Mutating a minibinder against a MarR family regulator

The target is a MarR family transcriptional regulator from the TACK group of archaea, possibly a single domain of the full protein. The site is a largely helical surface, with many hydrophobic side chains and polar and charged groups along its edges.

Target sequence: MSVKLHPYVVFLPVEQKDKILSAIFGSKAGVDVLRFSLKQGIAKNIYQKDLVKSLNYSNKTIIANLQTLTKLGVLTECMEKNEKEGRIIWVKTYQLTDLGKWFALLLAEEKELTEQEKSEILQSLFRTYVKLVKDLAEELNINKKNLEEIFKQEMKSTPQN

Starting binder: DLEERLFSSFERLVEEAENEEEIFLIFLIVILLGKNSKSFPDPEERREFTLRVFRVFFKQAFS

Here is the predicted structure of the unmutated complex.
């Protein structure tokens, strides 16, 4: 029996997604970092100073949550070269990983998404699921060619009621 | 530490879930975090975590 993979899962009410992610990250601050990233653009670097300015959390709380999200693989640390008064200064910054971008997009309200964006989210979810199944097959010593044939068959078949 | 917190959150969320779609989302999130977390540098520990989560998911889905 295949696990149902439906766009409905991606568009569960925002409150439910918030509750789930807050519990998993260990705080609401981590979810608010994702919302900040969604608001500014998920491909843009995330700076601690901007989070402290924009969010109602202490600097200590922001730092702790950035560290947790990095350990979880949601963020990755980067060093950015800045020039200030003729000097080179290296500033720590953060970027969403591919996984982190997916989590941030889960927090978007459906009405705020175009049909193209919904299609891109579905494709991203599908890619993530395929990678998960592939990785599990390797760990469980299951023949990936059988899985590939199942996929081809399912994509060609007409849904039955 | 992070592993056990993740698993505890998973169990609680699955127990509290209202529908299958919510359970599947929780499962997917936790599995993907487990595979990407720096807390699982050992491939065998990742395998065992994955199997623990999968067993809970199956038990819930087929109970």
């Amino acid at each position: 029996m295949s696990v149902k993979l439906h766009p409905y899962v991606v568009f569960l009410p925002v409150e439910q997604k918030d509750k789930i992610l807050s519990a998993i990250f260990g705080s609401k601050a981590g979810v608010d970092v994702l919302r900040f990233s969604l608001k500014q653009g998920i491909a843009k670097n995330i700076y601690q100073k901007d989070l402290v300015k924009s969010l109602n959390y202490s600097n200590k709380t922001i730092i702790a949550n950035l560290q947790t999200l990095t350990k979880l693989g949601v963020l990755t640390e980067c060093m950015e070269k800045n020039e200030k008064e003729g000097r080179i200064i290296w500033v720590k910054t953060y970027q969403l990983t591919d996984l982190g971008k997916w989590f941030a997009l889960l927090l978007a309200e459906e009405k705020e998404l175009t049909e193209q964006e919904k299609s891109e989210i579905l494709q991203s979810l599908f890619r993530t699921y395929v990678k998960l199944v592939k990785d599990l097959a390797e760990e469980l010593n299951i023949n990936k060619k059988n899985l590939e044939e199942i996929f081809k068959q399912e994509m060609k078949s007409t849904p039955q009621n | 530490d992070l592993e056990e917190r993740l698993f505890s959150s998973f169990e609680r969320l699955v127990e509290e879930a209202e529908n299958e779609e919510e359970i599947f989302l929780i499962f997917l999130i936790v599995i993907l975090l487990g595979k990407n977390s720096k807390s699982f540098p050992d491939p065998e520990e990742r395998r065992e975590f994955t199997l623990r989560v999968f067993r809970v998911f199956f038990k819930q889905a087929f109970s």

The binder has 63 residues in three helices. Helix 2 lies along the site, with further contacts from helix 1 and the loop after helix 2. All structures and binding changes here come from computational prediction, and none is measured. Each candidate is compared with the parent sequence, the best design up to that point. Mutations are always in the binder, and the target's residues are marked as such.

1. Leu13Ala/Phe58Leu is predicted to bind about as tightly as the parent sequence. In helix 1, Leu13 rests against target Ile20, Ala23 and Ile24, whereas alanine only grazes the last two. New contacts elsewhere, including a salt bridge from binder Glu18 to target Lys19, may compensate. Position 58, in helix 3, has no stable contact either way. Neither mutation is kept.

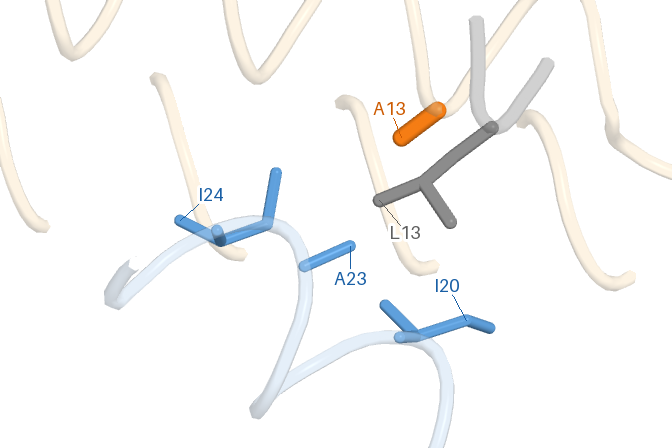
Leu13Ala beside target Ile20, Ala23 and Ile24, with the old side chain in gray, the new one in orange and target residues in blue. Throughout, dashed lines are the polar contacts of just the one model drawn; the discussion ignores those that don't recur across predictions.

2. Ile29Ser/Ile31Val leaves predicted binding essentially unchanged and is not adopted. Both positions lie in helix 2. Serine keeps target Phe103 but loses Leu21 and Ile24, while valine still reaches target Leu132. Binder Leu25, Leu28 and Val30 gain contacts, which may offset the smaller side chains.

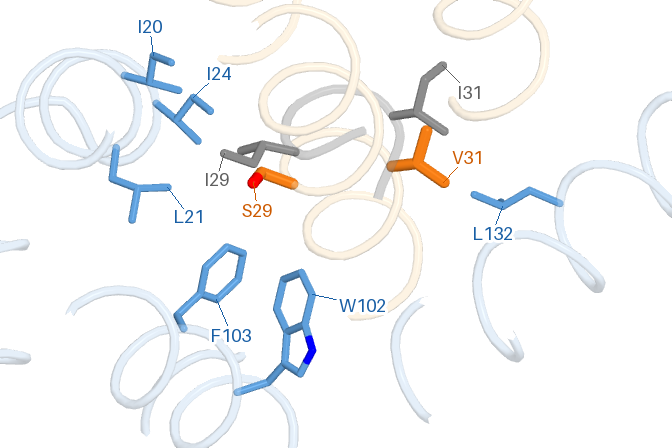
Ile29Ser and Ile31Val among target Leu21, Ile24, Phe103 and Leu132.

3. Leu13Tyr/Leu25Trp is predicted to bind far more weakly, with no reliable placement on the target, and is dropped. In the parent sequence, Leu25 of helix 2 sits against target Val9, Leu12 and Lys17, and Leu13 covers the patch around target Ile20. Large rings may overcrowd either spot, but the pair cannot show which.

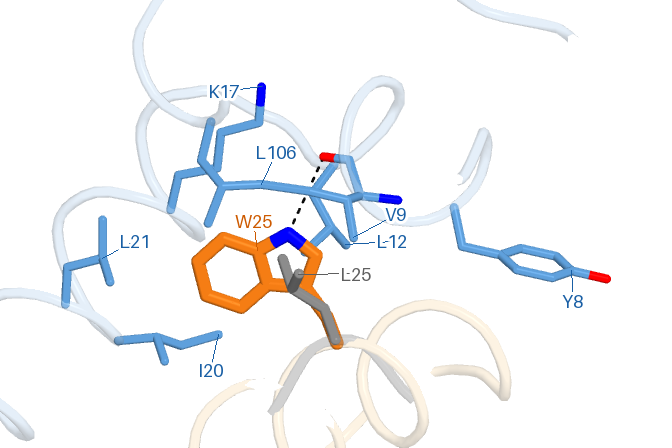
Leu25Trp with target Val9, Leu12, Lys17 and Ile20.

4. With Leu25Met/Lys38Asp, predicted binding weakens, so the parent sequence stays. Methionine holds target Val9 and Leu12 but trades Lys17 for Val10. In the loop, Asp38 keeps the backbone-to-backbone hydrogen bond to target Lys71, which needs no particular side chain. The flexible methionine may fit less snugly, or the charge reversal may carry a cost.

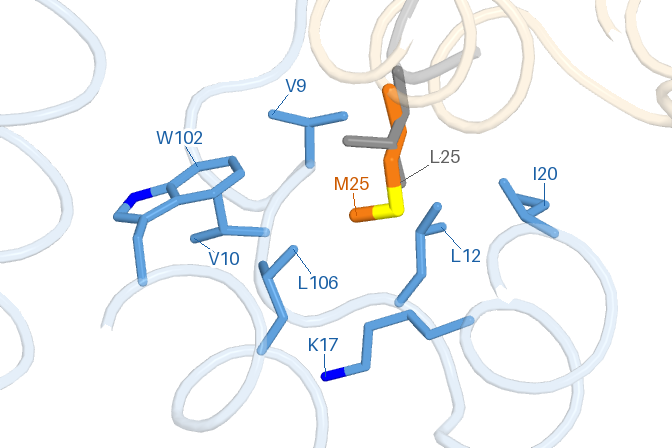
Leu25Met near target Val9, Val10, Leu12 and Lys17.

5. Leu25Lys/Lys38Glu is expected to bind much more weakly and is discarded. No dependable complex emerges, so the new contacts are unknown. Burying a charge where leucine meets target Val9 and Leu12 is a plausible cause, although the loop's charge is again reversed too.

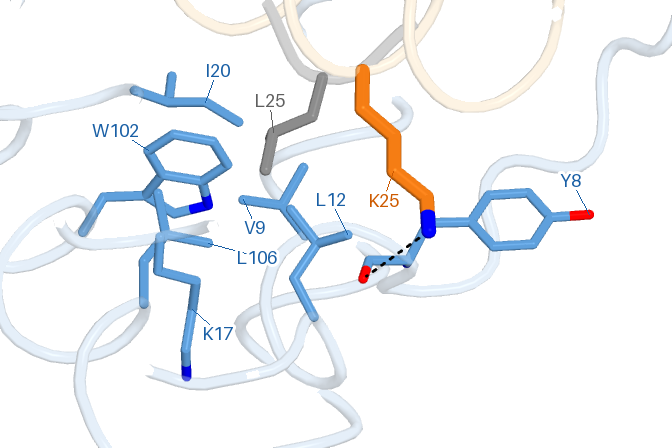
Leu25Lys with target Val9, Leu12, Lys17 and Ile20.

6. Glu21Leu/Ile26Glu is predicted to bind far more weakly, without a trustworthy binding position, and is set aside. In the parent's helix 2, Glu21 touches target Val9 and Ile26 lies on target Ile20. A carboxylate would lose water on that hydrophobic surface, so Ile26Glu is the likelier cause, though it is not tested alone.

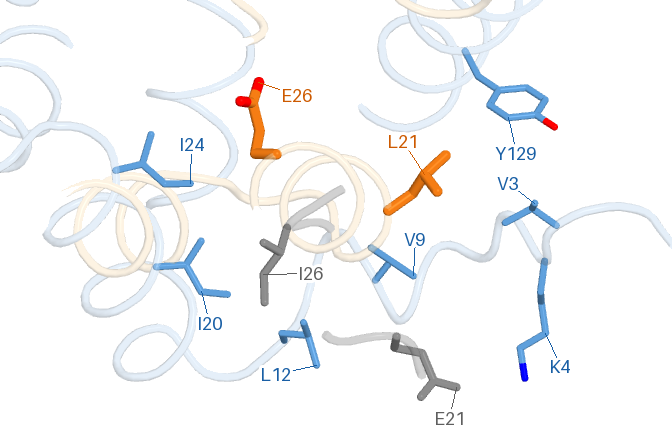
Glu21Leu and Ile26Glu laid onto the earlier design's pose, near target Val9, Leu12, Ile20 and Ile24.

7. Leu2Val/Leu32Val binds more weakly in the prediction and is not kept. In helix 2, Leu32 spans target Leu99 and Thr128, but the shorter valine reaches only Leu99. In helix 1, position 2 shifts from target Leu72 to Lys71, and binder Ser37 loses its hydrogen bond to the Lys71 backbone. Shortening both leucines seems to loosen this end of the interface.

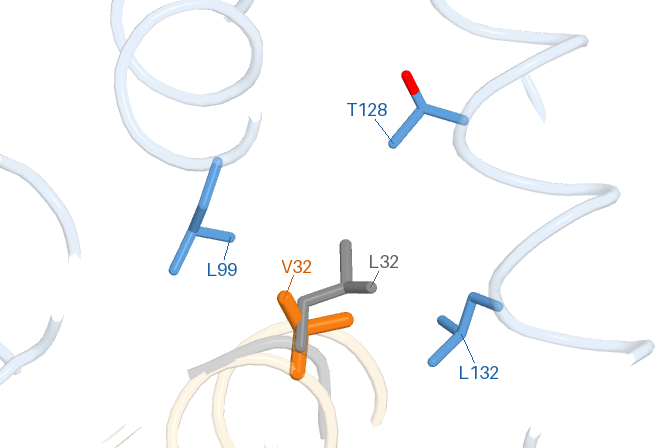
Leu32Val beside target Leu99, Thr128 and Leu132.

8. Ser9Arg/Thr50Ile is predicted to bind more tightly and becomes the parent sequence. In helix 1, Ser9 hydrogen-bonds to the backbone of target Ala23. Arginine bonds to the backbone of target Ile24 instead and also lies against that residue, as a long chain with a hydrogen-donating tip can. Position 50 in helix 3 gives up faint contacts with target Leu136 and Glu139. Arginine thus looks the likelier contributor, though binder Phe24 and Val30 also gain contacts and Leu13 loses target Ile20.

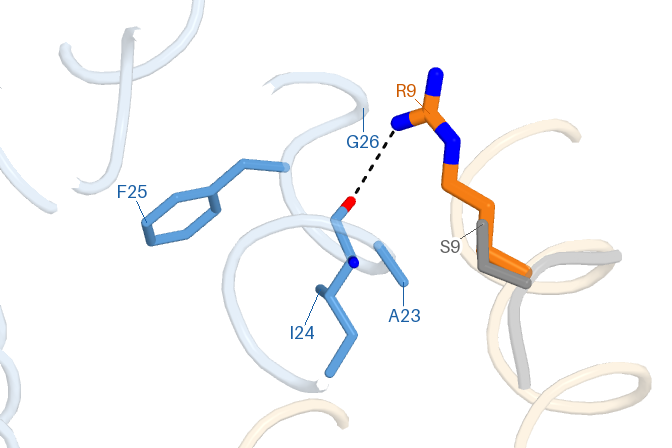
Ser9Arg beside target Ala23, Ile24, Phe25 and Gly26.

9. For Leu6Tyr/Leu32Tyr, predicted binding is far weaker, and the parent sequence stands. The candidate cannot be placed with confidence. Leu6 in helix 1 only brushes target Ile24 and Leu72, whereas Leu32 now nestles among target Leu99, Trp102 and Thr128. A rigid ring with a hydroxyl may suit that enclosed space poorly.

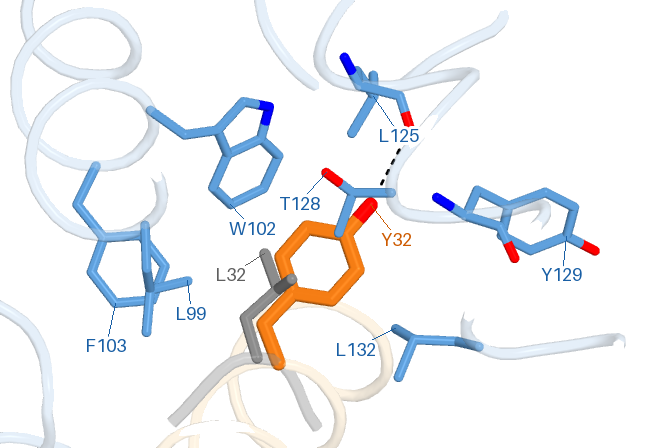
Leu32Tyr among target Leu99, Trp102, Thr128 and Leu132.

10. Glu22Ser/Ser37Trp is predicted to bind more weakly and is dropped. Serine at 22, in helix 2, keeps a hydrogen bond to target Gln16 but no longer lies against it. Tryptophan in the loop loses the hydrogen bond from Ser37 to the target Lys71 backbone and hardly meets Lys71 or Leu72. The ring may be too bulky to tuck in, although either mutation could contribute.

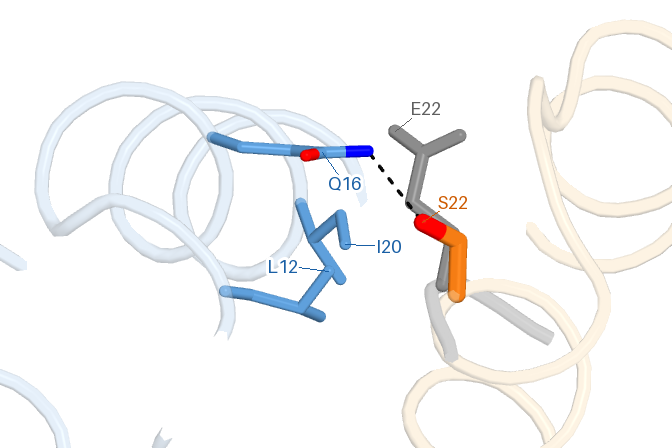
Glu22Ser near target Leu12, Gln16 and Ile20.

11. Leu2Val/Phe54Ile makes no clear difference to predicted binding and is not carried forward. Valine retreats from target Lys71 and Leu72, while isoleucine in helix 3 preserves the contact with target Leu136. Because Leu2Val is tolerated here, Leu32Val becomes the more probable cause of the loss in candidate 7.

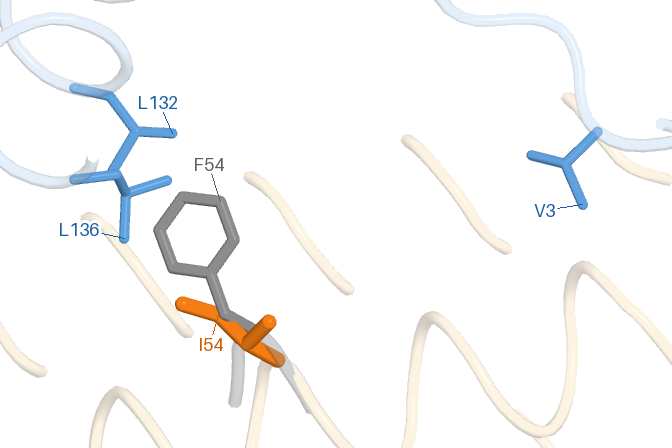
Phe54Ile near target Leu132 and Leu136.

12. Tighter binding is predicted for Glu21Asp/Leu25Phe, which becomes the parent sequence. Phenylalanine retains leucine's current contacts with target Val9, Leu12, Lys17 and Ile20 and extends to Leu106. The shorter Asp21 largely withdraws from target Leu12. The ring plausibly fills this hydrophobic pocket more fully than leucine or methionine, without the bulk of tryptophan, but its effect is not isolated.

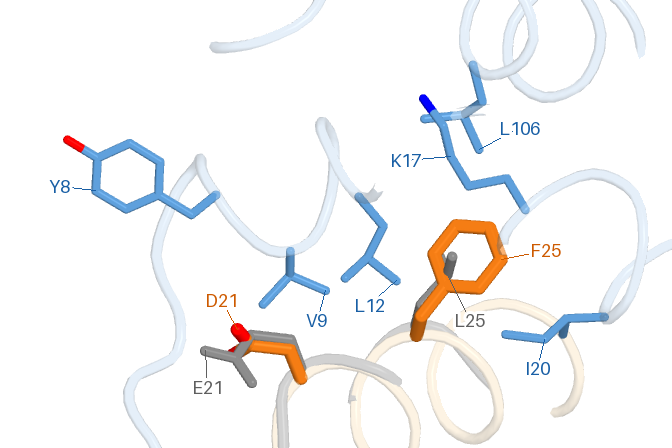
Leu25Phe and Glu21Asp with target Val9, Leu12, Lys17, Ile20 and Leu106.

13. Asn36Glu/Leu51Val is modelled to bind more weakly and is not kept. At the end of helix 2, glutamate touches target Leu99 just as asparagine does. Valine in helix 3 loses a marginal contact with target Glu139, and binder Phe24 loses target Leu5. A charge beside a leucine may be unfavorable, but the contacts offer no clear explanation.

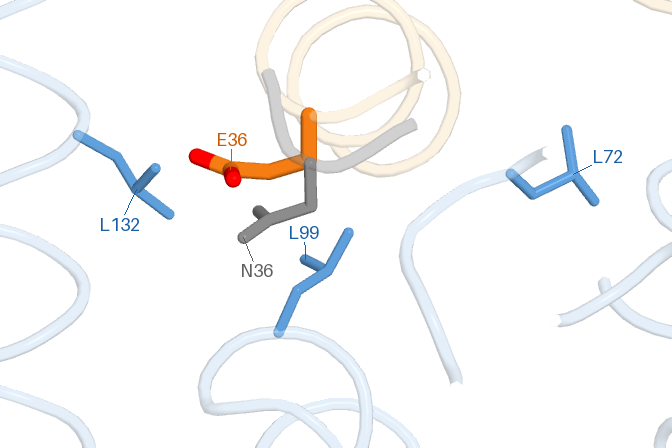
Asn36Glu near target Leu72, Leu99 and Leu132.

14. Leu32Tyr/Phe58Asn is predicted to bind much more weakly and is discarded. Tyrosine contacts target Leu99, Trp102 and Thr128, so lost contact does not account for the drop. Position 58 stays clear of the target, though asparagine could disturb the binder's own packing. As in candidate 9, Leu32Tyr accompanies a large loss, suggesting that it touches these residues without fitting well.

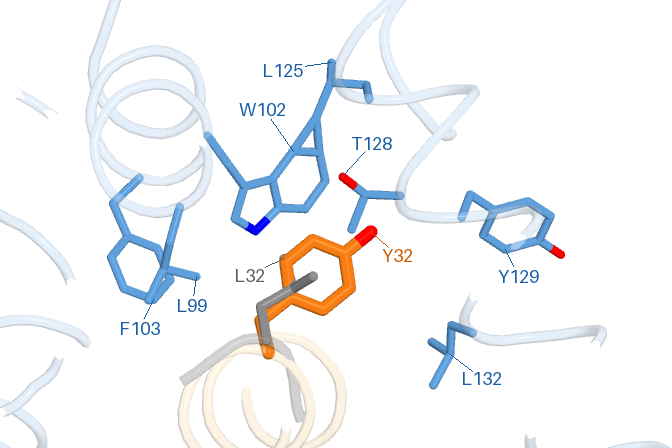
Leu32Tyr with target Leu99, Trp102, Phe103 and Thr128.

15. Glu20Tyr/Phe54Leu is expected to bind about as well as the parent sequence, which stays. Glu20 in helix 2 only skims target Ser2, and tyrosine finds no lasting partner. Leu54 keeps target Leu136, as isoleucine does, so that contact appears not to need a ring.

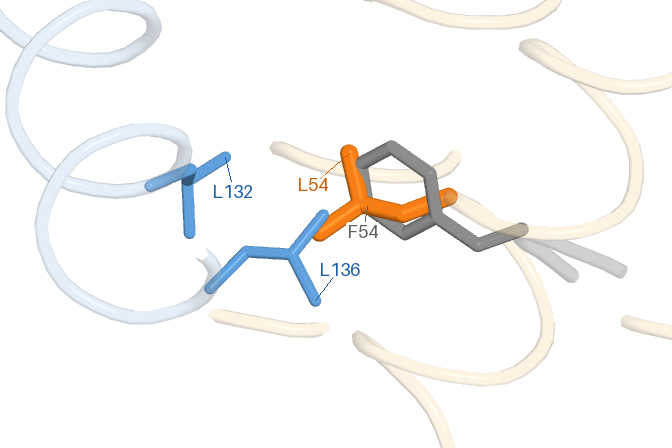
Phe54Leu beside target Leu132 and Leu136.

16. Leu33Ile/Phe54Lys is predicted to bind more tightly and becomes the parent sequence. In helix 2, position 33 keeps target Phe103 and exchanges target Phe25 for Leu72. Lys54 leaves target Leu136 to form a salt bridge with Glu139, and binder Phe58 takes over the Leu136 contact. Helix 3 thus adds a charge pair while still covering the leucine, which may explain the gain, although Ile33 could share in it.

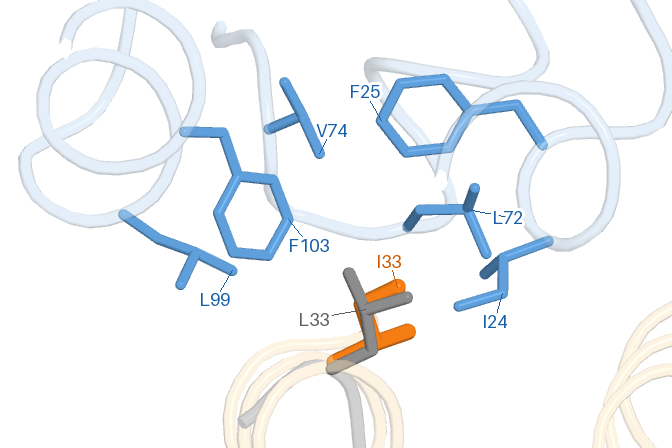
Leu33Ile among target Phe25, Leu72, Leu99 and Phe103.

17. Ser37Asp/Lys38Thr weakens predicted binding and is not adopted. Aspartate loses serine's hydrogen bond to target Lys71 and its contact with Leu72. Thr38 touches target Gly73 but loses the backbone bond to Lys71. Binder Ser39 now bonds to the target Lys71 and Leu72 backbones, while Asn36 leaves target Leu99. The loop seems to slip into a less favorable arrangement.

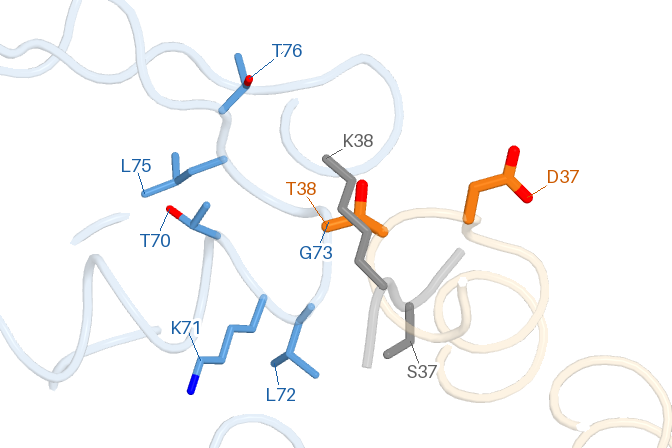
Lys38Thr and Ser37Asp beside target Lys71, Leu72 and Gly73.

18. Far weaker binding is predicted for Phe25Ser/Lys54His, and it is dropped. Serine hydrogen-bonds to the target Val9 backbone but abandons Leu12, Lys17, Ile20 and Leu106. Histidine loses the salt bridge to target Glu139, which binder Arg47 picks up, and the contacts of binder Glu22 and Phe58 also suffer. Emptying the pocket is probably the main cost, though both positions change together.

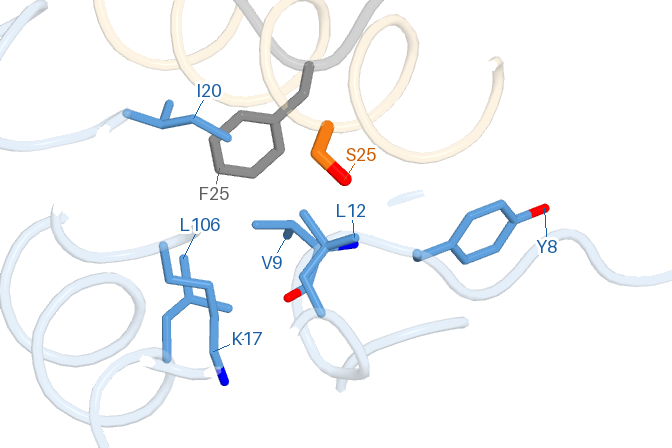
Phe25Ser with target Val9, Leu12, Lys17, Ile20 and Leu106.

19. Ile29Ser/Ser37Ala leaves predicted binding about level, and the parent sequence stays. Ser29 again keeps only target Phe103, while binder Phe25 picks up the vacated target Leu21. Alanine loses the hydrogen bond to target Lys71 yet stays against Leu72. Since tryptophan and aspartate both lose that close contact in weaker candidates, a small, neutral side chain may matter more than the hydroxyl.

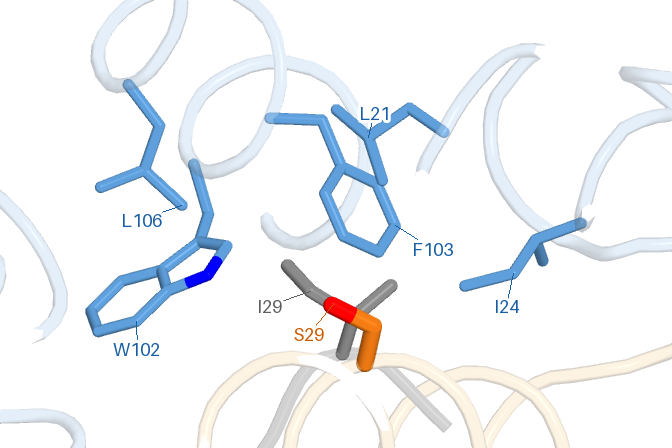
Ile29Ser among target Leu21, Ile24 and Phe103.

The best design overall is candidate 16, carrying Ser9Arg/Glu21Asp/Leu25Phe/Leu33Ile/Thr50Ile/Phe54Lys. It is predicted to bind far more tightly than the starting binder, with a confidently modelled interface.

Final binder: DLEERLFSRFERLVEEAENEDEIFFIFLIVILIGKNSKSFPDPEERREFILRVKRVFFKQAFS

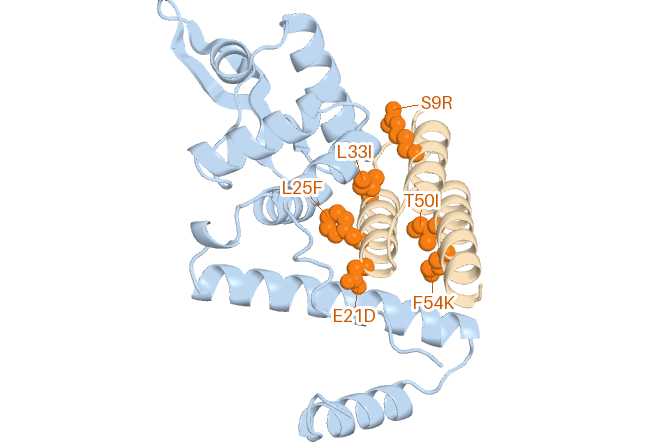
The final complex, with the target in pale blue, the binder in pale orange and side chains that differ from the start as orange spheres.

The predictions favor a hydrophobic face on binder helix 2, with side chains sized to their pockets. Because mutations come in pairs, each preference is an inference. Position 25 does best with phenylalanine, reaching from target Val9 and Leu12 to Leu106. Position 32 favors leucine among target Leu99, Trp102 and Thr128. Isoleucine suits position 26 against target Ile20, and position 33 against target Leu72 and Phe103.

Around that core, the favored design has Arg9 bonding to the target Ile24 backbone, Glu22 meeting target Gln16, Lys54 pairing with target Glu139, and Phe58 covering target Leu136. In the loop, a small, neutral residue at 37 and the backbone of Lys38 lie against target Lys71 and Leu72. Binder positions 2, 13, 29 and 31 tolerate smaller side chains, with no predicted gain.

The predictions argue against charge at binder positions 25 and 26, against serine, methionine or tryptophan at 25, and against valine or tyrosine at 32. Acidic residues at 36 to 38 and tryptophan at 37 also appear only in candidates predicted to bind more weakly.